User: Which surface of the Prochlorococcus YqgF/RNase H-like domain-containing protein does this 77-residue minibinder cover?

Target: MSLYISIDPGMKKCGLLLADMQSGEVIEAGVASLNKFSDLVSQWNEDHEITKIIIGNGTNCKYIENKLKRNNSFNINYVNERGSTLRARFRYWEIWPPNYFIRWLPKEILFPPANLDAIVALILLEDFLKYRLIWPSKVNIKTWP

Starting binder: GIIEEAIEITEIQIELVKQQLRYLDRYLEDQKENLDPEDPGYEYRELKRVYYFSRYYYEEAIRELRIILRILEAIAA

Predicted complex (target, then binder):
């Protein structure tokens, strides 16, 4: 099993995504506060040996890296975040198509019901991999306290 | 009949566009909360542009759908 974590840094919260490189599938994804994300990453690493962590190169990315390094020695790569927010909105609709009665609206102004930070994390990992991951229907976007 | 079905569809579309307004408001708040307070410039201006354009579009869409609904109801009467 080859597990990757992707992190979309933020000033108050971050998007997190865990994926299995052998199956090409998302395992778990959500949004966590800056106070709690490192605990979740540590839990994932205890449950499974993490092969690589991908971090978006946003303003707060150094804080995220520093907090991770306190607990473990992770293999970290950075990925360019340019344009990821818009692409995350479109990517969301690829995973969960809009209601038939609303799809007549331009996609540029369709806003999903969920916080997009987890989908930005998906986009960052897919940019690194150069291919798309599968989002299984049973995996939902979580919000961790 | 056909007219009653069209009324129902129009009502559903109005409610779905209203739901989009709620998602737009949540999107604005989520993005504002996560902005770097020391770099408000381009990101904040882009956020405001997207918000106001989208809100105007939704309000116009609701107005037009309500006109259609009123016409359909008059036909059904």
């Amino acid at each position: 099993m080859s597990l990757y974590i992707s992190i979309d840094p933020g000033m108050k919260k971050c998007g997190l995504l865990l994926a299995d490189m052998q199956s090409g599938e998302v395992i778990e994804a959500g949004v966590a506060s800056l106070n709690k994300f490192s605990d979740l990453v540590s839990q994932w690493n205890e449950d499974h040996e993490i092969t690589k962590i991908i971090i978006g190169n946003g303003t707060n990315c150094k804080y995220i890296e520093n907090k991770l390094k306190r607990n473990n020695s992770f293999n970290i790569n950075y990925v360019n975040e340019r344009g990821s927010t818009l692409r995350a909105r479109f990517r969301y609709w690829e995973i969960w198509p809009p209601n038939y009665f609303i799809r007549w609206l331009p996609k540029e102004i369709l806003f999903p019901p969920a916080n997009l930070d987890a989908i930005v994390a998906l986009i960052l990992l897919e940019d690194f991999l150069k291919y798309r991951l599968i989002w299984p229907s049973k995996v939902n976007i979580k919000t961790w306290p | 009949g056909i007219i009653e079905e069209a009324i129902e569809i129009t009502e559903i579309q109005i409610e779905l566009v209203k739901q989009q307004l709620r998602y737009l408001d949540r999107y604005l708040e989520d993005q504002k909360e996560n902005l770097d307070p020391e770099d408000p410039g381009y990101e904040y201006r882009e956020l405001k542009r997207v918000y106001y354009f989208s809100r105007y579009y939704y309000e116009e869409a609701i107005r037009e759908l309500r006109i259609i609904l009123r016409i359909l109801e008059a036909i059904a009467a």

Model: Its two helices cover a largely hydrophobic target loop running from F101 to P113, and the end of helix 1 reaches the target's K12 and K13. All structures and binding changes here come from computation, not experiment.

User: What do Y23->N and Y58->K do together?

Model: The pair is predicted to weaken binding. Originally, Y23 in helix 1 rests against target F111, P112 and P113, and Y58 in helix 2 against target L105 and I109. The mutant cannot be placed reliably, so its contacts are unknown, and neither substitution can be singled out.

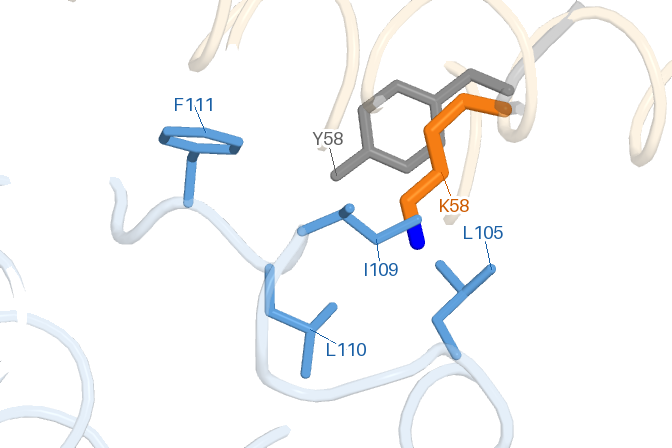
Y58->K overlaid on the earlier pose near target L105 and I109, with the old side chain gray, the new orange and target residues blue. Dashes in these pictures mark polar contacts in a single prediction; the text follows the consensus of the predictions, so the two can differ.

User: What about R26->Y in helix 1?

Model: Predicted binding is essentially unchanged. A hydrogen bond to the target's P113 backbone gives way to a glancing contact with its N115, suggesting that the bond contributes little.

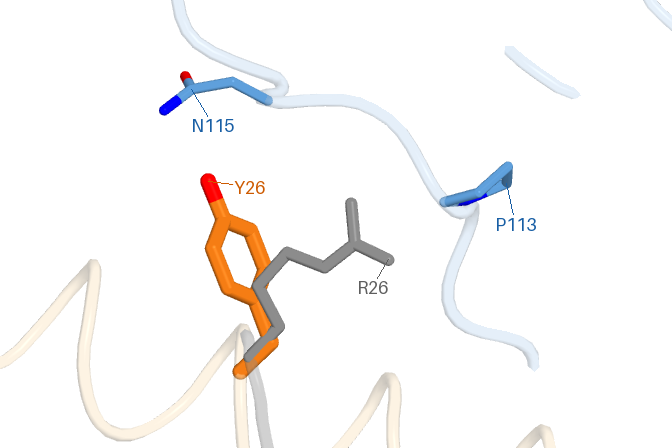
R26->Y beside target P113 and N115.

User: And Q31->E, further along?

Model: It is predicted to be neutral. Glutamine only grazes target T85. Glutamate sits near the target's like-charged D117, and binder D30 loses its salt bridge to target K13, at no evident cost.

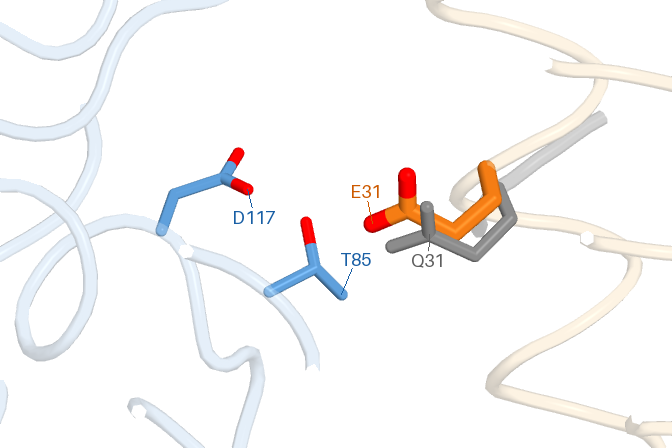
Q31->E with target T85 and D117.

User: Does E33->D matter?

Model: The mutant scores level with the starting design. The shorter acid, late in helix 1, still lies against target K12 and adds a salt bridge to it, perhaps too exposed to water to help.

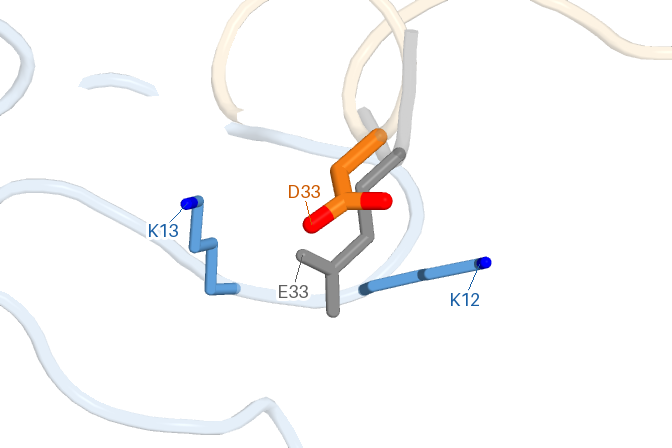
E33->D near target K12 and K13.

User: How about N34->D with S54->A?

Model: Together they are predicted to be neutral. At the end of helix 1, aspartate hydrogen-bonds to the target backbone at M11 and K12 instead of K12 and K13, and lies near its acidic D117. In helix 2, alanine keeps serine's contact with target I109 but loses F111.

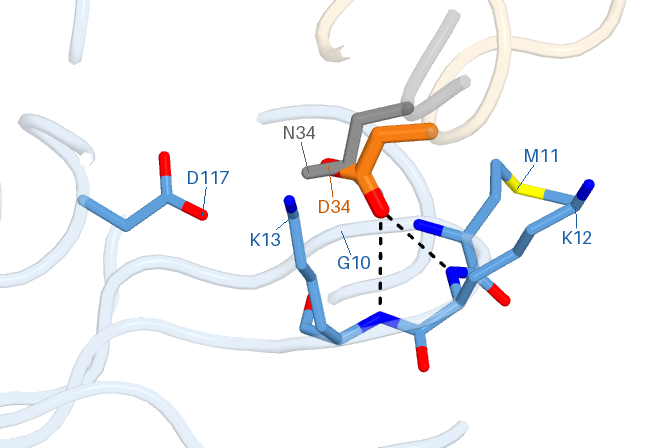
N34->D with target G10 to K13 and D117.

User: What does Y58->L do?

Model: It is predicted to boost binding greatly, and this mutant becomes the current lead. Leucine stays against target I109, giving up tyrosine's hydrogen bond to that backbone and its contact with target L105. Elsewhere, binder Q13 and E43 gain hydrogen bonds to target F101 and T59 respectively, while some hydrophobic contacts disappear. A smaller nonpolar side chain may let the helices settle better against the loop.

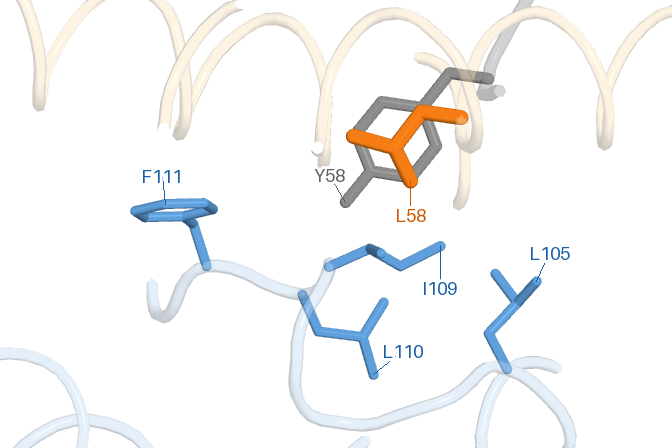
Y58->L among target L105, I109, L110 and F111.

User: And L35->M, in the binder's loop?

Model: Predicted binding stays about the same. Leucine merely brushes target M11, and methionine adds only an equally faint contact with target T59.

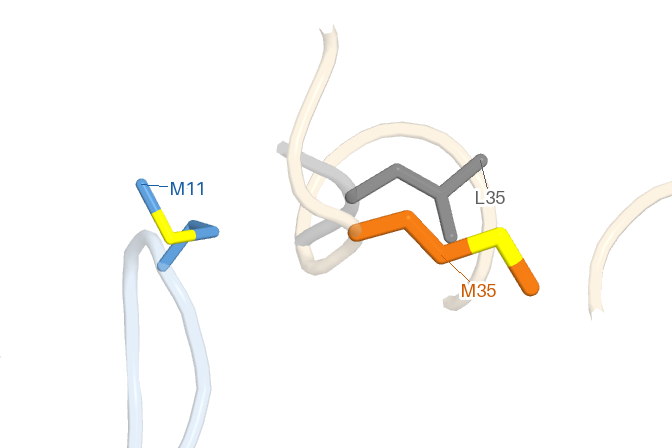
L35->M beside target M11.

User: What happens with L65->H in helix 2?

Model: Predicted binding is reduced. Both side chains lie against target W104, but the more polar histidine is probably a poorer partner for that ring. Contacts also shift elsewhere, with binder N34 losing a backbone hydrogen bond to target M11.

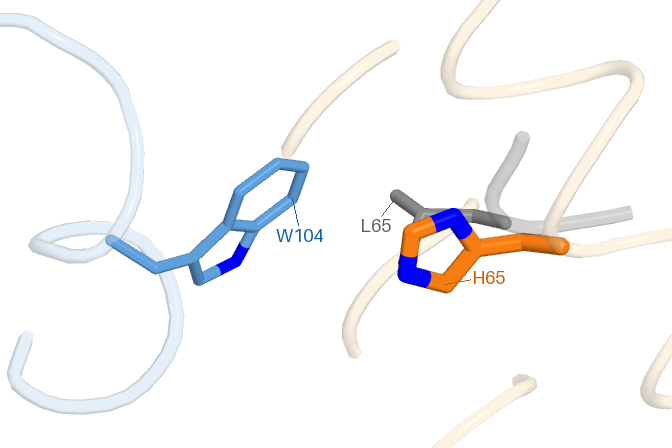
L65->H beside target W104.

User: How does L35->E fare?

Model: It scores about even with the current lead. Like methionine, glutamate skims target M11 and T59, while binder E43 moves from target T59 to R82 and G83. This loop position seems peripheral, and leucine stays.

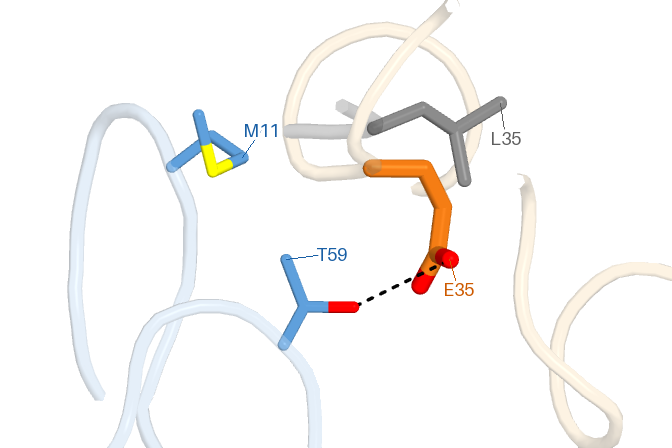
L35->E near target M11 and T59.

User: What about Q20->N with V50->E?

Model: Predicted binding is improved, and both substitutions join L58 in the current lead. In helix 1, asparagine keeps glutamine's hydrogen bond to the target's F111 backbone and trades contact with target I102 for F111. In helix 2, glutamate touches target F111 as valine does and adds a salt bridge to target R89. Either substitution could account for the gain.

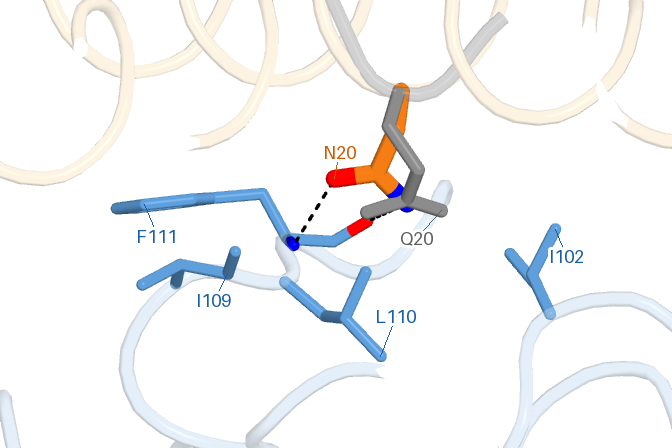
Q20->N among target I102, I109, L110 and F111.

User: And N34->D combined with E50->Y?

Model: This mutant is predicted to be strongly deleterious. Aspartate keeps its backbone hydrogen bonds and gains a salt bridge to target K13, though near the target's acidic D117. Tyrosine abandons target R89 and F111 for L86, and binder Y23 and S54 also lose target F111.

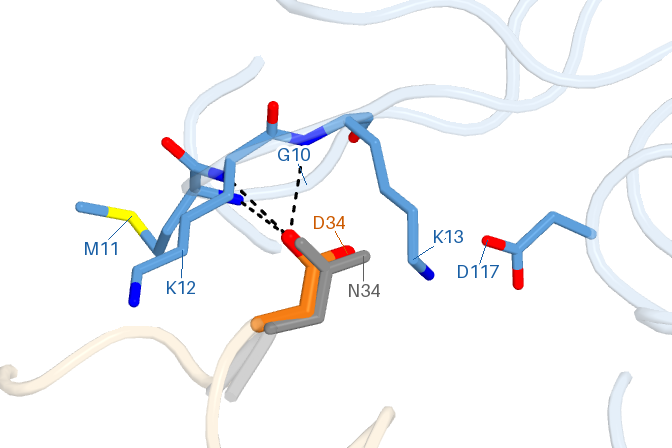
N34->D beside target M11, K12, K13 and D117.

User: What does E50->Y do alone?

Model: It also scores far below the current lead, so N34->D is not needed for such a drop. The salt bridge again gives way to contact with target L86, and binder positions 23, 50 and 54 all lose target F111. The bulky ring plausibly disrupts the fit around that phenylalanine.

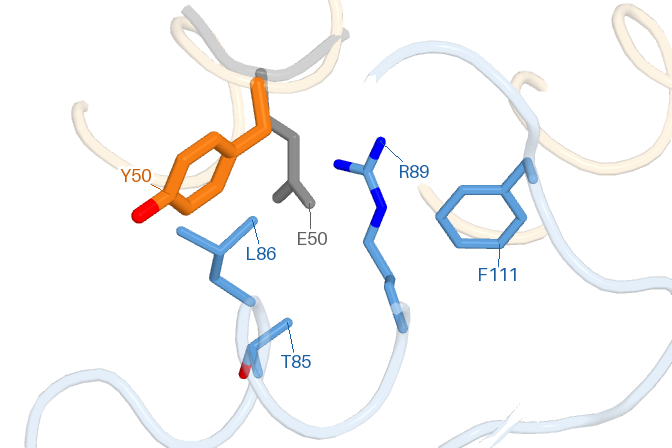
E50->Y with target T85, L86, R89 and F111.

User: And Y23->N by itself?

Model: It is predicted to strengthen binding and is carried forward. Asparagine preserves tyrosine's contacts with target F111, P112 and P113 and adds a hydrogen bond to the F111 backbone, while binder N20 gains one to the target's I109 backbone. A short amide seems well suited to this loop's exposed main chain. That casts suspicion on Y58->K in the earlier pair, although the surrounding sequence differs.

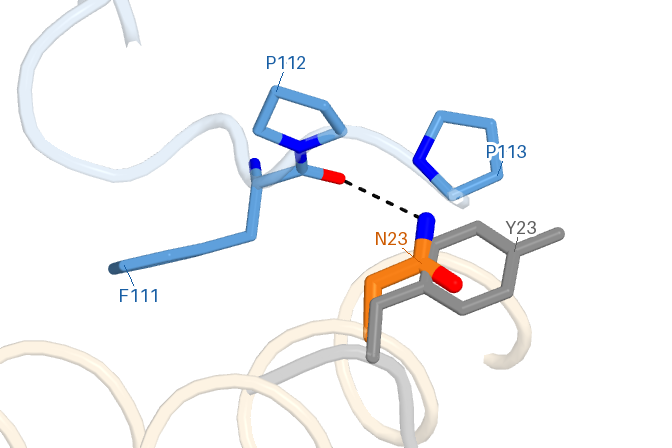
Y23->N against target F111, P112 and P113.

User: What if N20->Q restores the glutamine?

Model: It is predicted to diminish binding sharply. Asparagine hydrogen-bonds to the target backbone at both I109 and F111, whereas glutamine keeps only the F111 bond and touches target I102. Binder L58 also loses target L105. One extra methylene apparently misplaces the amide.

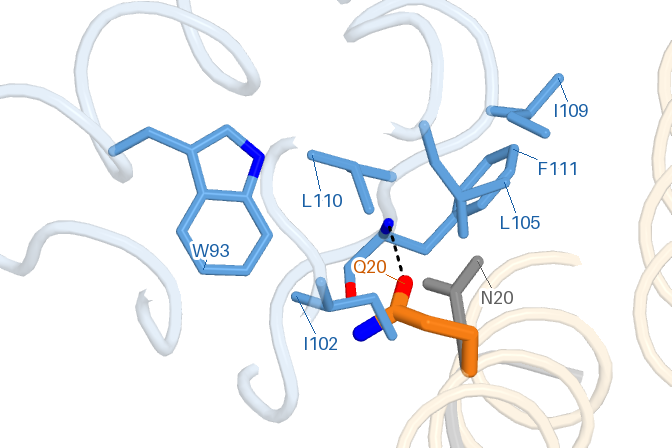
N20->Q among target I102, L105, I109 and F111.

User: How about L16->F with E50->D?

Model: The pair scores below the current lead. Phenylalanine in helix 1 meets target N99, F101 and I102 just as leucine does, and aspartate retains the salt bridge to target R89. However, binder N20 loses its bond to target I109, and binder Y57 and L58 lose some loop contacts. The larger ring, the shorter acid or both may shift the fit.

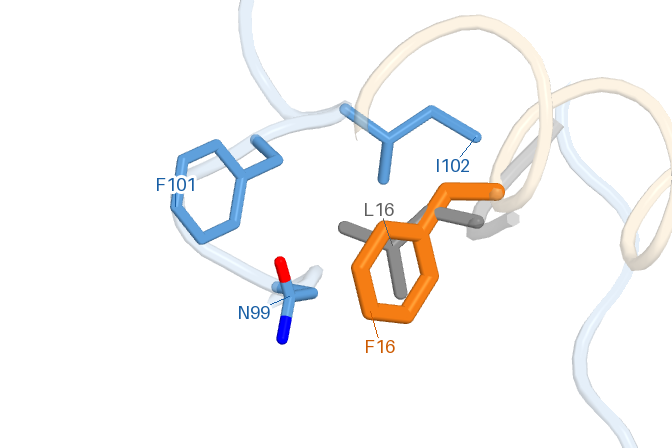
L16->F beside target N99, F101 and I102.

User: And E50->I?

Model: It is predicted to be neutral, so glutamate stays. Isoleucine exchanges the salt bridge to target R89 for contact with target F111. Nonpolar packing can apparently stand in for the charge, which suggests that tyrosine's problem is its size or shape.

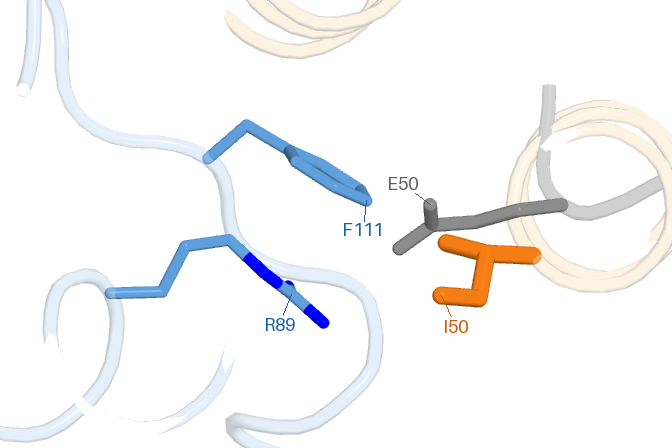
E50->I with target R89 and F111.

User: Which design is best overall?

Model: The one carrying Q20->N, Y23->N, V50->E and Y58->L. It scores far above the start, with a confidently predicted interface.

Final binder: GIIEEAIEITEIQIELVKQNLRNLDRYLEDQKENLDPEDPGYEYRELKREYYFSRYYLEEAIRELRIILRILEAIAA

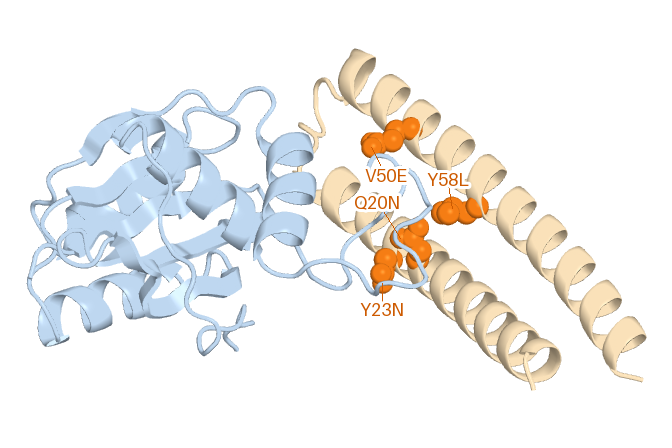
The final complex, with the target pale blue, the binder pale orange and substituted side chains as orange spheres.

User: What does this target want from a binder?

Model: The predictions favor short amides at binder positions 20 and 23, hydrogen-bonded to the target backbone at I109 and F111. Around them they favor hydrophobic packing, with leucine at 58 against target L105 and I109, and leucine at 65 against target W104. Binder I9, I12 and L16 cover target F101. Position 50 accepts either glutamate facing target R89 or isoleucine against target F111, while substitutions at binder 26, 31, 33 and 35 make little difference.

In the binder, the predictions argue against tyrosine at 50 or 58, glutamine at 20 and histidine at 65. Lysine at 58, phenylalanine at 16 and aspartate at 50 are also suspect, though each appears only in a double mutant.